# Designing a minibinder against the strand-and-helix face of p063

The target, p063, offers a mixed surface. Two of its strands present greasy side chains (V5, A6, I14, F16, L47) alongside exposed backbone, and a neighboring helix adds I27, P30, L31 and L34. Charged residues, among them R3, D33, D49 and E52, sit in or near this surface. A binder must cover the oily patches, satisfy the backbone's hydrogen-bonding groups and avoid burying a charge without a partner.

Target p063: MNRIVASAVRYNGITFSMPAPARHSDILRPLYDLSETTAICCEQGFLTDTGEFLGRIGAKQLVKDMSQPTIRDTHRTELFSEDLW

The starting point was a 68-residue minibinder. Its helix 1 lay near V5, L47, D49 and G51, its strand 2 paired with the target around T15 and S17, and its helix 2 covered P30 and L34.

Starting binder: MKDVEVYEIPISELFEHIEKNSGDKYVFYIQLDPNDPVYVFEFKDEDAFTKFFSKVLKKIIKKHLEKQ

This is the structural model for those sequences.
């Protein structure tokens, strides 16, 4: 895996994602309508180019390791979708 | 166009699909198992998404469990 490609959330082994420029709120809102518990308990992260899920910390590390272009550079340990799109 | 389209793609096609659908669509991807195909939801607009997402998601989860 070489890059982050989409916002994603994960619940109980299931990964939900949407293409850029969607953010985590865009994914979580419809999940909340389906199941409030599912939305509240989701881990927020990102999808890679190989279809793997990474949490915000792992995704930040991948962006750094692969020198993926960002539109906002921060020293935070977590990646946010605003950093990318 | 139809309010919602649901179909499967192999995980090897996911990245190209994401790139093609950047920007303008209500497109949702669901990965139930790393060995299963990716489920793709394409909604015409926000109203279609709100009306149909839960029904379609329930159908896909049911179909997945029946394959087990």
């Amino acid at each position: 895996m070489n890059r982050i490609v989409a916002s994603a959330v994960r619940y109980n082994g299931i990964t939900f994602s949407m293409p850029a420029p969607a953010r985590h709120s865009d994914i979580l809102r419809p999940l909340y309508d389906l199941s409030e518990t599912t939305a509240i308990c989701c881990e927020q992260g990102f999808l890679t180019d190989t279809g793997e899920f990474l949490g915000r910390i792992g995704a930040k590390q991948l962006v750094k390791d692969m020198s993926q272009p960002t539109i906002r550079d921060t020293h935070r340990t977590e990646l946010f979708s605003e950093d990318l799109w | 166009m139809k309010d919602v389209e649901v179909y499967e793609i192999p995980i090897s096609e996911l990245f190209e699909h994401i790139e093609k659908n950047s920007g303008d669509k209500y497109v949702f991807y669901i990965q139930l198992d790393p060995n299963d195909p990716v489920y793709v939801f394409e909604f015409k607009d926000e109203d279609a998404f709100t009306k149909f997402f839960s029904k379609v998601l329930k159908k896909i989860i049911k179909k997945h469990l029946e394959k087990q």

Every structure and every binding outcome described here was computed from modeled complexes of target and binder; nothing was measured.

## 1. F49M

The first candidate changed F49, on binder helix 2, to methionine. The phenylalanine ring had rested against the target's P30. The F49M variant looked, by prediction, like neither a better nor a worse binder than the starting design, which remained the current lead. M49 made no lasting contact with the target, while L14 lost L47 and I18 reached A6. The P30 contact at this position was probably worth little.

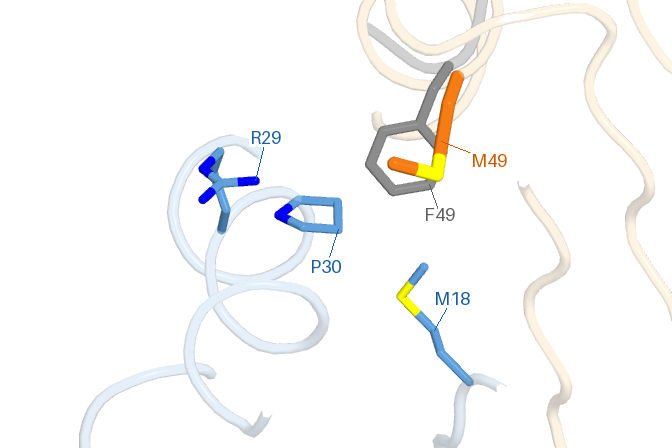
Close-up of F49M near target residues M18, R29 and P30, with the old side chain in gray, the new one in orange and the target in blue. In every panel, a dashed line is a polar contact in that particular model; the text goes by what most predictions agree on, which may be fewer bonds.

## 2. L14Y

The next replacement put tyrosine at L14, a helix 1 residue whose aliphatic side chain had packed against the target's L47. The predicted consequence for complex formation was a loss, and a large one, so the lead stood. Y14 kept L47, added G51 and hydrogen-bonded to S17, and the binder's E19 formed a salt bridge with R3. However, I11 lost G51, and the Q31 side chain lost its hydrogen bond to the G51 backbone. The larger, more polar side chain probably disturbed its neighbors more than its new contacts repaid.

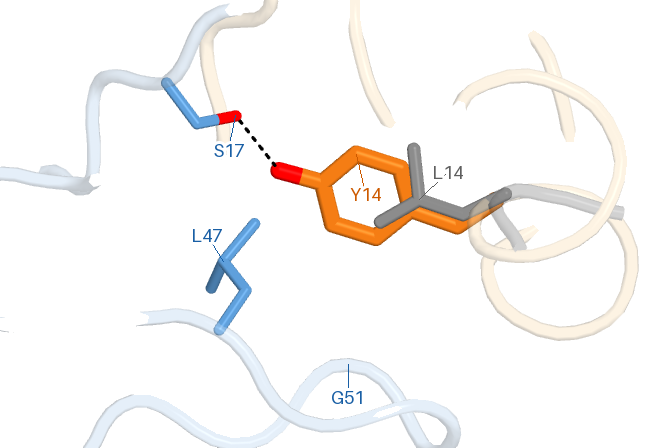
Close-up of L14Y with target residues S17, L47 and G51.

## 3. I11K

I11, also on helix 1, had packed against the target's G51. This candidate replaced it with lysine. In this binder, I11K was predicted not to alter binding, and the lead was unchanged. K11 still lay against G51 and gained a salt bridge with the target's E52. The new charge pairing may have offset the loss of a greasy side chain.

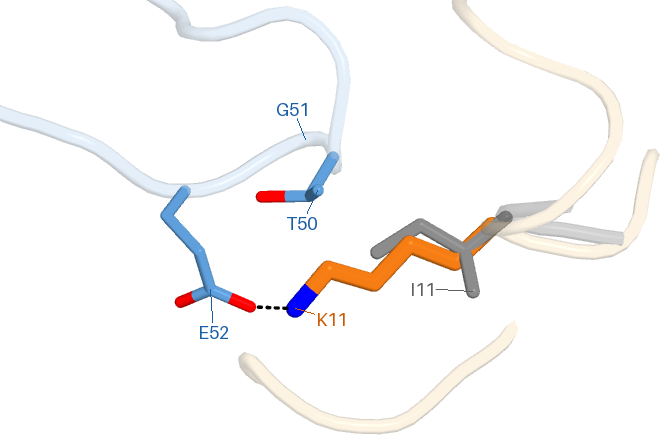
Close-up of I11K with target residues T50, G51 and E52.

## 4. K58R

K58 sits on helix 2, where its side chain had lain along the target's L34. The replacement was arginine, which keeps the positive charge. With K58R, the binder was expected to bind just as tightly as the current lead, which was kept. R58 made only slight contact with L34. Since the charge was conserved and L34 offers it no partner, a small effect is unsurprising.

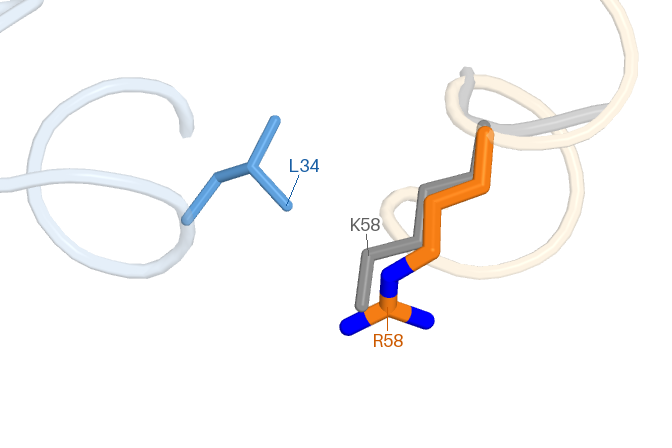
Close-up of K58R with target residue L34.

## 5. Y29F and S54D

This candidate carried two replacements. Y29, in strand 2, became phenylalanine; its backbone had hydrogen-bonded with the backbone of the target's S17, and its side chain had packed on S17 and P19. S54, on helix 2 and only grazing L34, became aspartate. The double variant looked like a far worse binder than the current lead in the predictions, and it was set aside.

F29 nevertheless kept all the listed contacts of Y29, while D54 came to lie near the target's D33 as well as L34. Placing one acid near another may have hurt, as may losing the tyrosine hydroxyl, but the contacts do not settle the matter and the two changes were never separated.

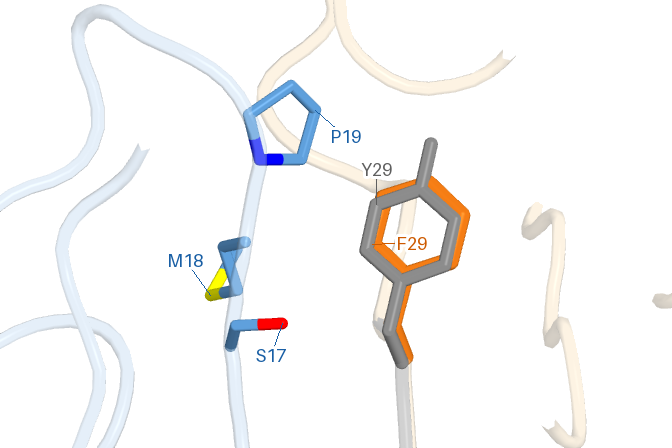
Close-up of Y29F with target residues S17, M18 and P19.

## 6. F53W

F53, one helical turn along from F49 on helix 2, had packed against the target's P30. Tryptophan took its place. The predicted consequence for complex formation was no difference, and the lead carried on unchanged. W53 still packed on P30, and I18 picked up A6. Both side chains are large and aromatic, which probably explains why the exchange was tolerated.

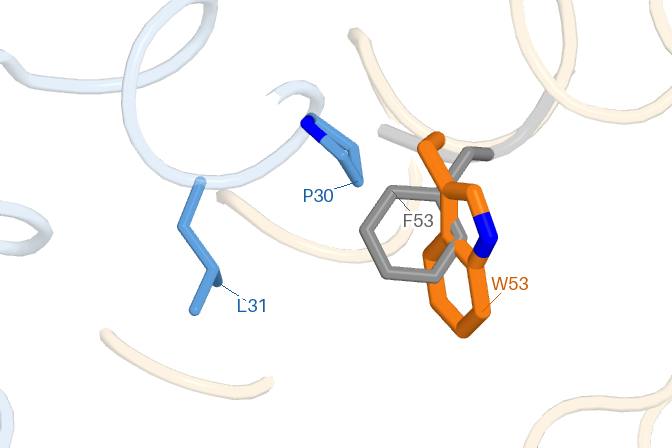
Close-up of F53W with target residues P30 and L31.

## 7. F15N

On helix 1, F15 had covered the target's V5 and D49. The replacement was asparagine, which is smaller and polar. In this binder, F15N was predicted to leave binding unaltered, so the lead stayed in place. N15 kept D49 but gave up V5, and L14 lost L47. In compensation, I18 touched A6 and the binder's E19 formed a salt bridge with R3. Those gains may have balanced the lost greasy contact.

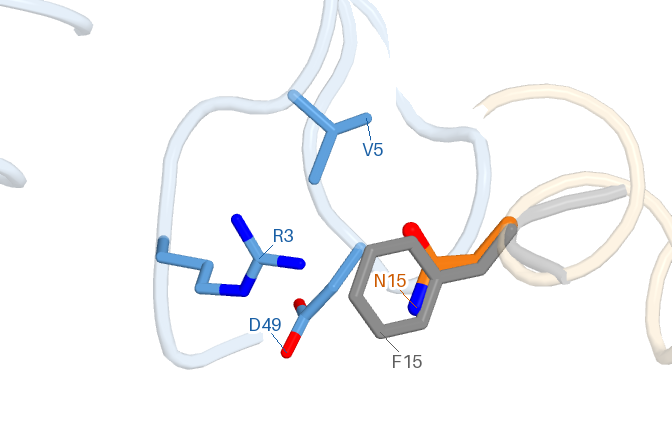
Close-up of F15N with target residues R3, V5 and D49.

## 8. Y29E and E46D

Y29 was changed again, this time to glutamate, together with E46D on helix 2. As before, Y29 had paired with S17 through its backbone and packed on S17 and P19; E46 had no steady contact with the target. With the two replacements, the binder was expected to bind less tightly than the current lead, which was retained.

E29 kept the backbone pairing and the P19 contact, and its side chain hydrogen-bonded to S17 and to the backbone of M18. The Q31 side chain, however, lost its bond to the G51 backbone. Exchanging an aromatic ring for a charged side chain was probably a poor trade here, though E46D was not tested alone.

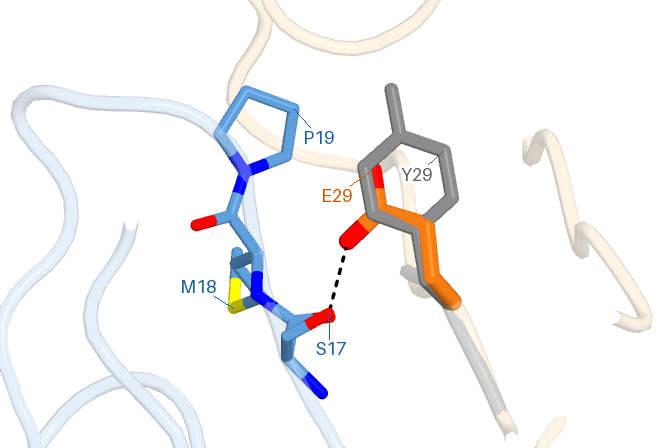
Close-up of Y29E with target residues S17, M18 and P19.

## 9. V27P and Q31M

Both replacements fell in strand 2. V27 had packed against the target's P19. Q31 had paired with T15 through its backbone, packed on T15, and used its side chain to hydrogen-bond to the backbone of G51. The V27P, Q31M variant looked like a far worse binder than the current lead, by prediction, and went no further.

P27 still touched P19, and M31 kept T15 while adding L47 and G51. Methionine cannot replace the glutamine side chain's hydrogen bond, and proline is generally awkward in a strand. Either could have contributed.

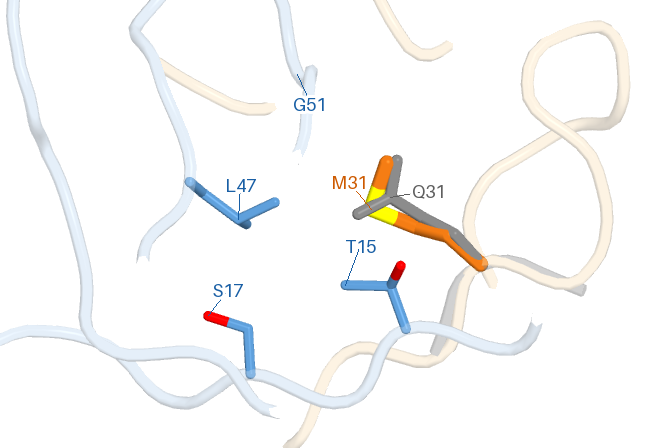
Close-up of Q31M with target residues T15, S17, L47 and G51.

## 10. I11S and I30W

Here I11, the helix 1 residue against G51, became serine, and I30, a strand 2 residue packed on the target's F16, became tryptophan. The predicted consequence for complex formation was a large loss, and the lead was kept. The model no longer settled on a reliable docked arrangement, so there are no new contacts to interpret. The bulk of tryptophan may have been too much beside F16, but the pair cannot be untangled.

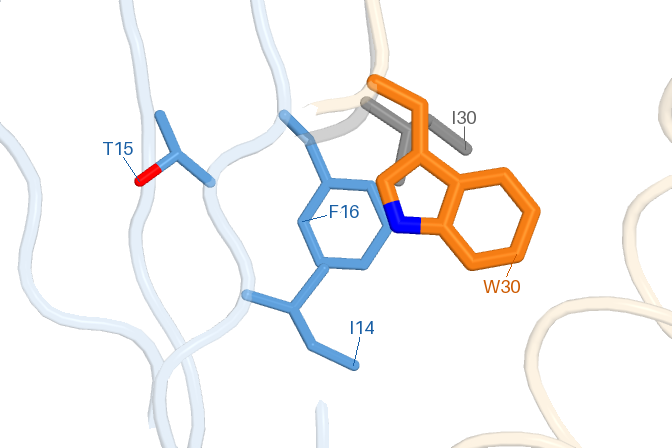
Close-up of I30W with target residues I14, T15 and F16.

## 11. N21D

N21 lies at the end of helix 1 and had only brushed the target's P19. It was replaced by aspartate, a side chain of similar size but with a negative charge. In this binder, N21D was predicted to reduce binding, and the lead did not change. D21 actually packed more firmly on P19, and I18 gained A6, so the contacts do not explain the result. One possibility is the cost of placing a charge against a nonpolar proline.

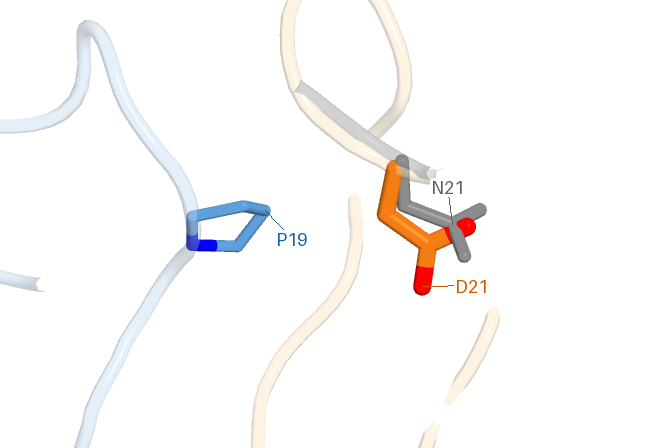
Close-up of N21D with target residue P19.

## 12. L57M

L57, on helix 2, had packed against the target's L34. Methionine replaced it, keeping the side chain nonpolar but making it unbranched and more flexible. With L57M, the binder was expected to bind more tightly, and this candidate became the current lead. M57 held on to L34, while L14 lost its contact with L47. The contacts alone do not account for the gain; a more adaptable greasy side chain may simply have suited this spot.

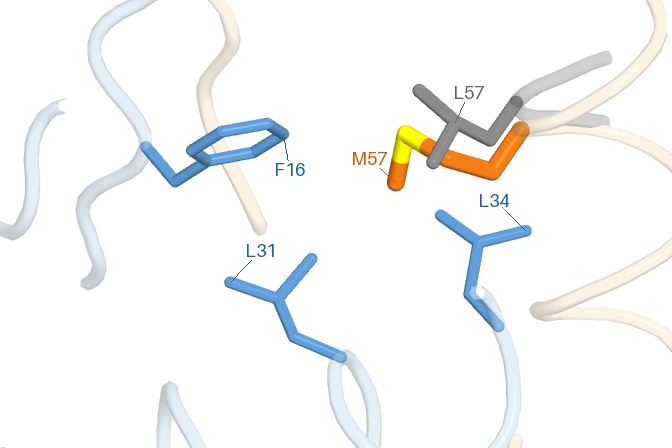
Close-up of L57M with target residues F16, L31 and L34.

## 13. Q31A

Working from the L57M lead, this candidate replaced Q31 with alanine. The glutamine had paired with T15 through its backbone, packed on T15 and hydrogen-bonded through its side chain to the G51 backbone. The Q31A variant looked like a far worse binder than the current lead in the predictions, so L57M stayed in front. Only the backbone pairing with T15 survived at this position. New contacts from I61 and H64 to I14 and F16 did not compensate. Alanine has no polar group to offer G51, the likeliest reason for the drop.

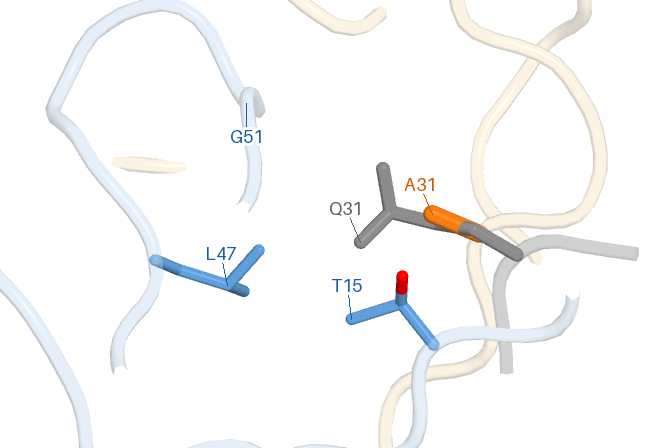
Close-up of Q31A with target residues T15, L47 and G51.

## 14. I30A and I60V

I30, packed on the target's F16 from strand 2, was cut back to alanine, and I60 on helix 2, which had no steady target contact, became valine. The predicted consequence for complex formation was a gain, and the current lead now carried L57M, I30A and I60V. A30 still touched F16, M57 reached F16 too, and F53 added L31. A smaller residue at position 30 may have made room for these neighbors, though I60V could share the credit.

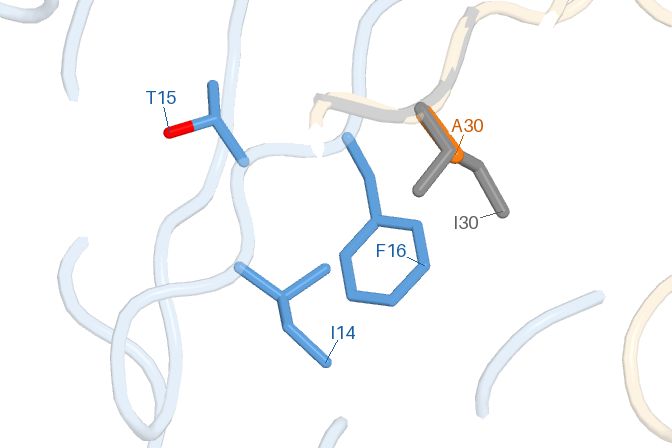
Close-up of I30A with target residues I14, T15 and F16.

## 15. F15I and D33G

F15, covering V5 and D49 from helix 1, became isoleucine, and D33, a loop residue without steady target contact, became glycine. In this binder, the pair was predicted to reduce binding, leaving the lead as it was. I15 kept V5 and D49 and added G51, and E19 bridged to R3. Against that, I11 lost G51, Y29 lost M18, and the S22 side chain lost its hydrogen bond to the A20 backbone. Glycine may have loosened the loop, but neither change was isolated in this pairing.

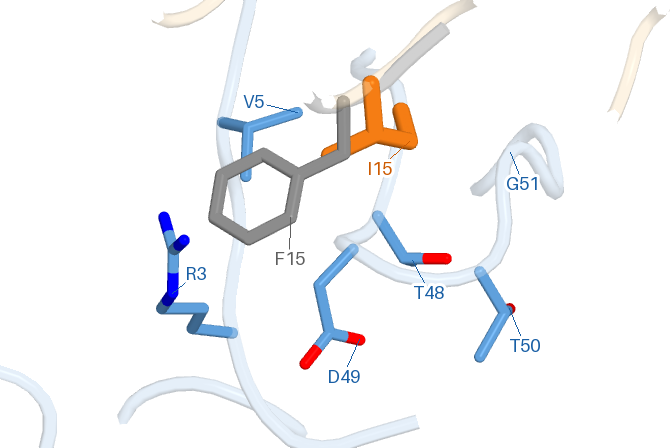
Close-up of F15I with target residues R3, V5, T48, D49, T50 and G51.

## 16. Y39R and S54A

Y39, in strand 3 and away from the target, became arginine, while S54, on helix 2 and grazing D33 and L34, became alanine. With these replacements, the binder was expected to bind less tightly, and the lead was retained. A54 kept only a slight touch on L34, and F28 lost both I27 and L31. That shrinkage of greasy contact may matter, but which replacement caused it is unclear.

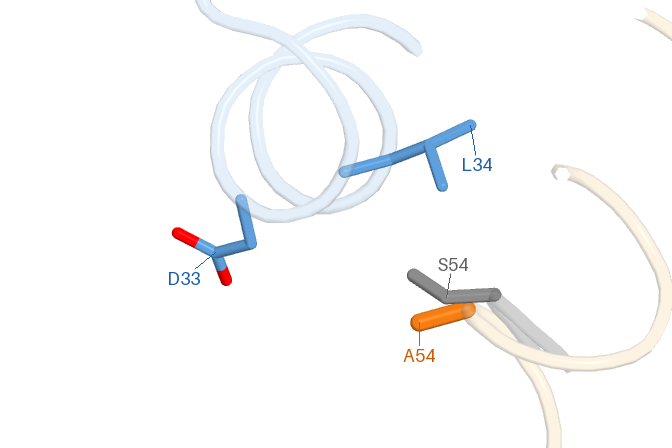
Close-up of S54A with target residues D33 and L34.

## 17. D33G and H64Y

D33G returned, now with H64Y on helix 2; neither original residue had a steady target contact. The double variant looked like a far worse binder than the current lead, again by prediction, and was not adopted. Y64 just reached I14. Meanwhile S22 lost its bond to the A20 backbone, Y29 lost M18 and F53 lost L31. The first two losses also accompanied D33G in its earlier pairing, which hints at the loop without proving it.

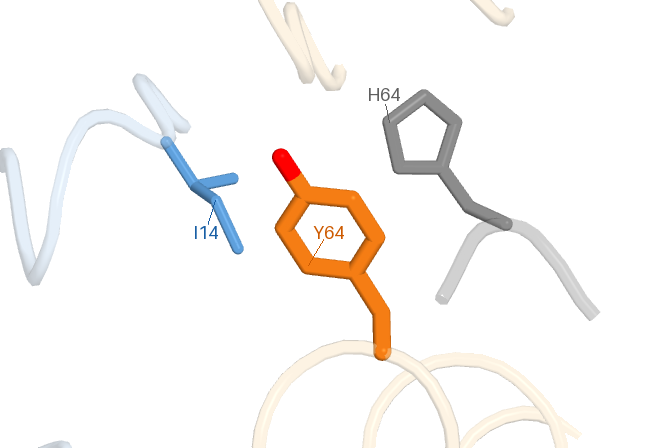
Close-up of H64Y with target residue I14, the old binder laid onto the new pose.

## The final design

The best design overall was the one carrying L57M, I30A and I60V, predicted to bind far better than the starting binder.

Final binder: MKDVEVYEIPISELFEHIEKNSGDKYVFYAQLDPNDPVYVFEFKDEDAFTKFFSKVMKKVIKKHLEKQ

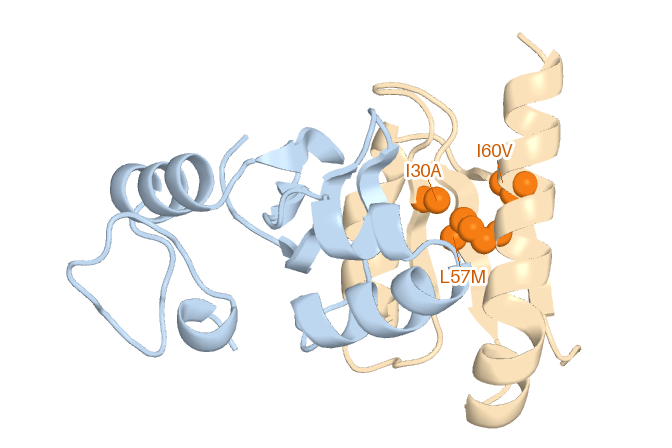
The whole final complex, with the target in pale blue, the binder in pale orange and the side chains that differ from the start as orange spheres.

## What this target wants from a binder

The predictions favor a binder whose strand 2 pairs with T15 and S17 of the target and whose two helices close over the greasy surface on either side. Q31 is the clearest requirement: it needs a side chain that can hydrogen-bond to the G51 backbone. Alanine alone was predicted to be far worse, and methionine fared as badly alongside V27P. Tyrosine is the safest choice at position 29, since phenylalanine and glutamate both came out behind, though each had a companion change. Position 30, facing F16, seems to favor a small residue over a bulky one, with the same caution about paired edits.

On helix 2, position 57 favors flexible, nonpolar methionine against L34. Positions 49, 53 and 58 tolerated the single replacements tried, so they look less demanding. On helix 1, L14 is best left aliphatic, while positions 11 and 15 accepted lysine and asparagine respectively as single changes.

The predictions advise against a negative charge at position 21, beside P19. They also give reason for caution with glycine at 33 and with changes at S54, although those were tested only in combination. Finally, more contacts did not reliably mean a better prediction: L14Y gained several and still fell far behind. A new contact is worth having only if the neighboring ones survive it.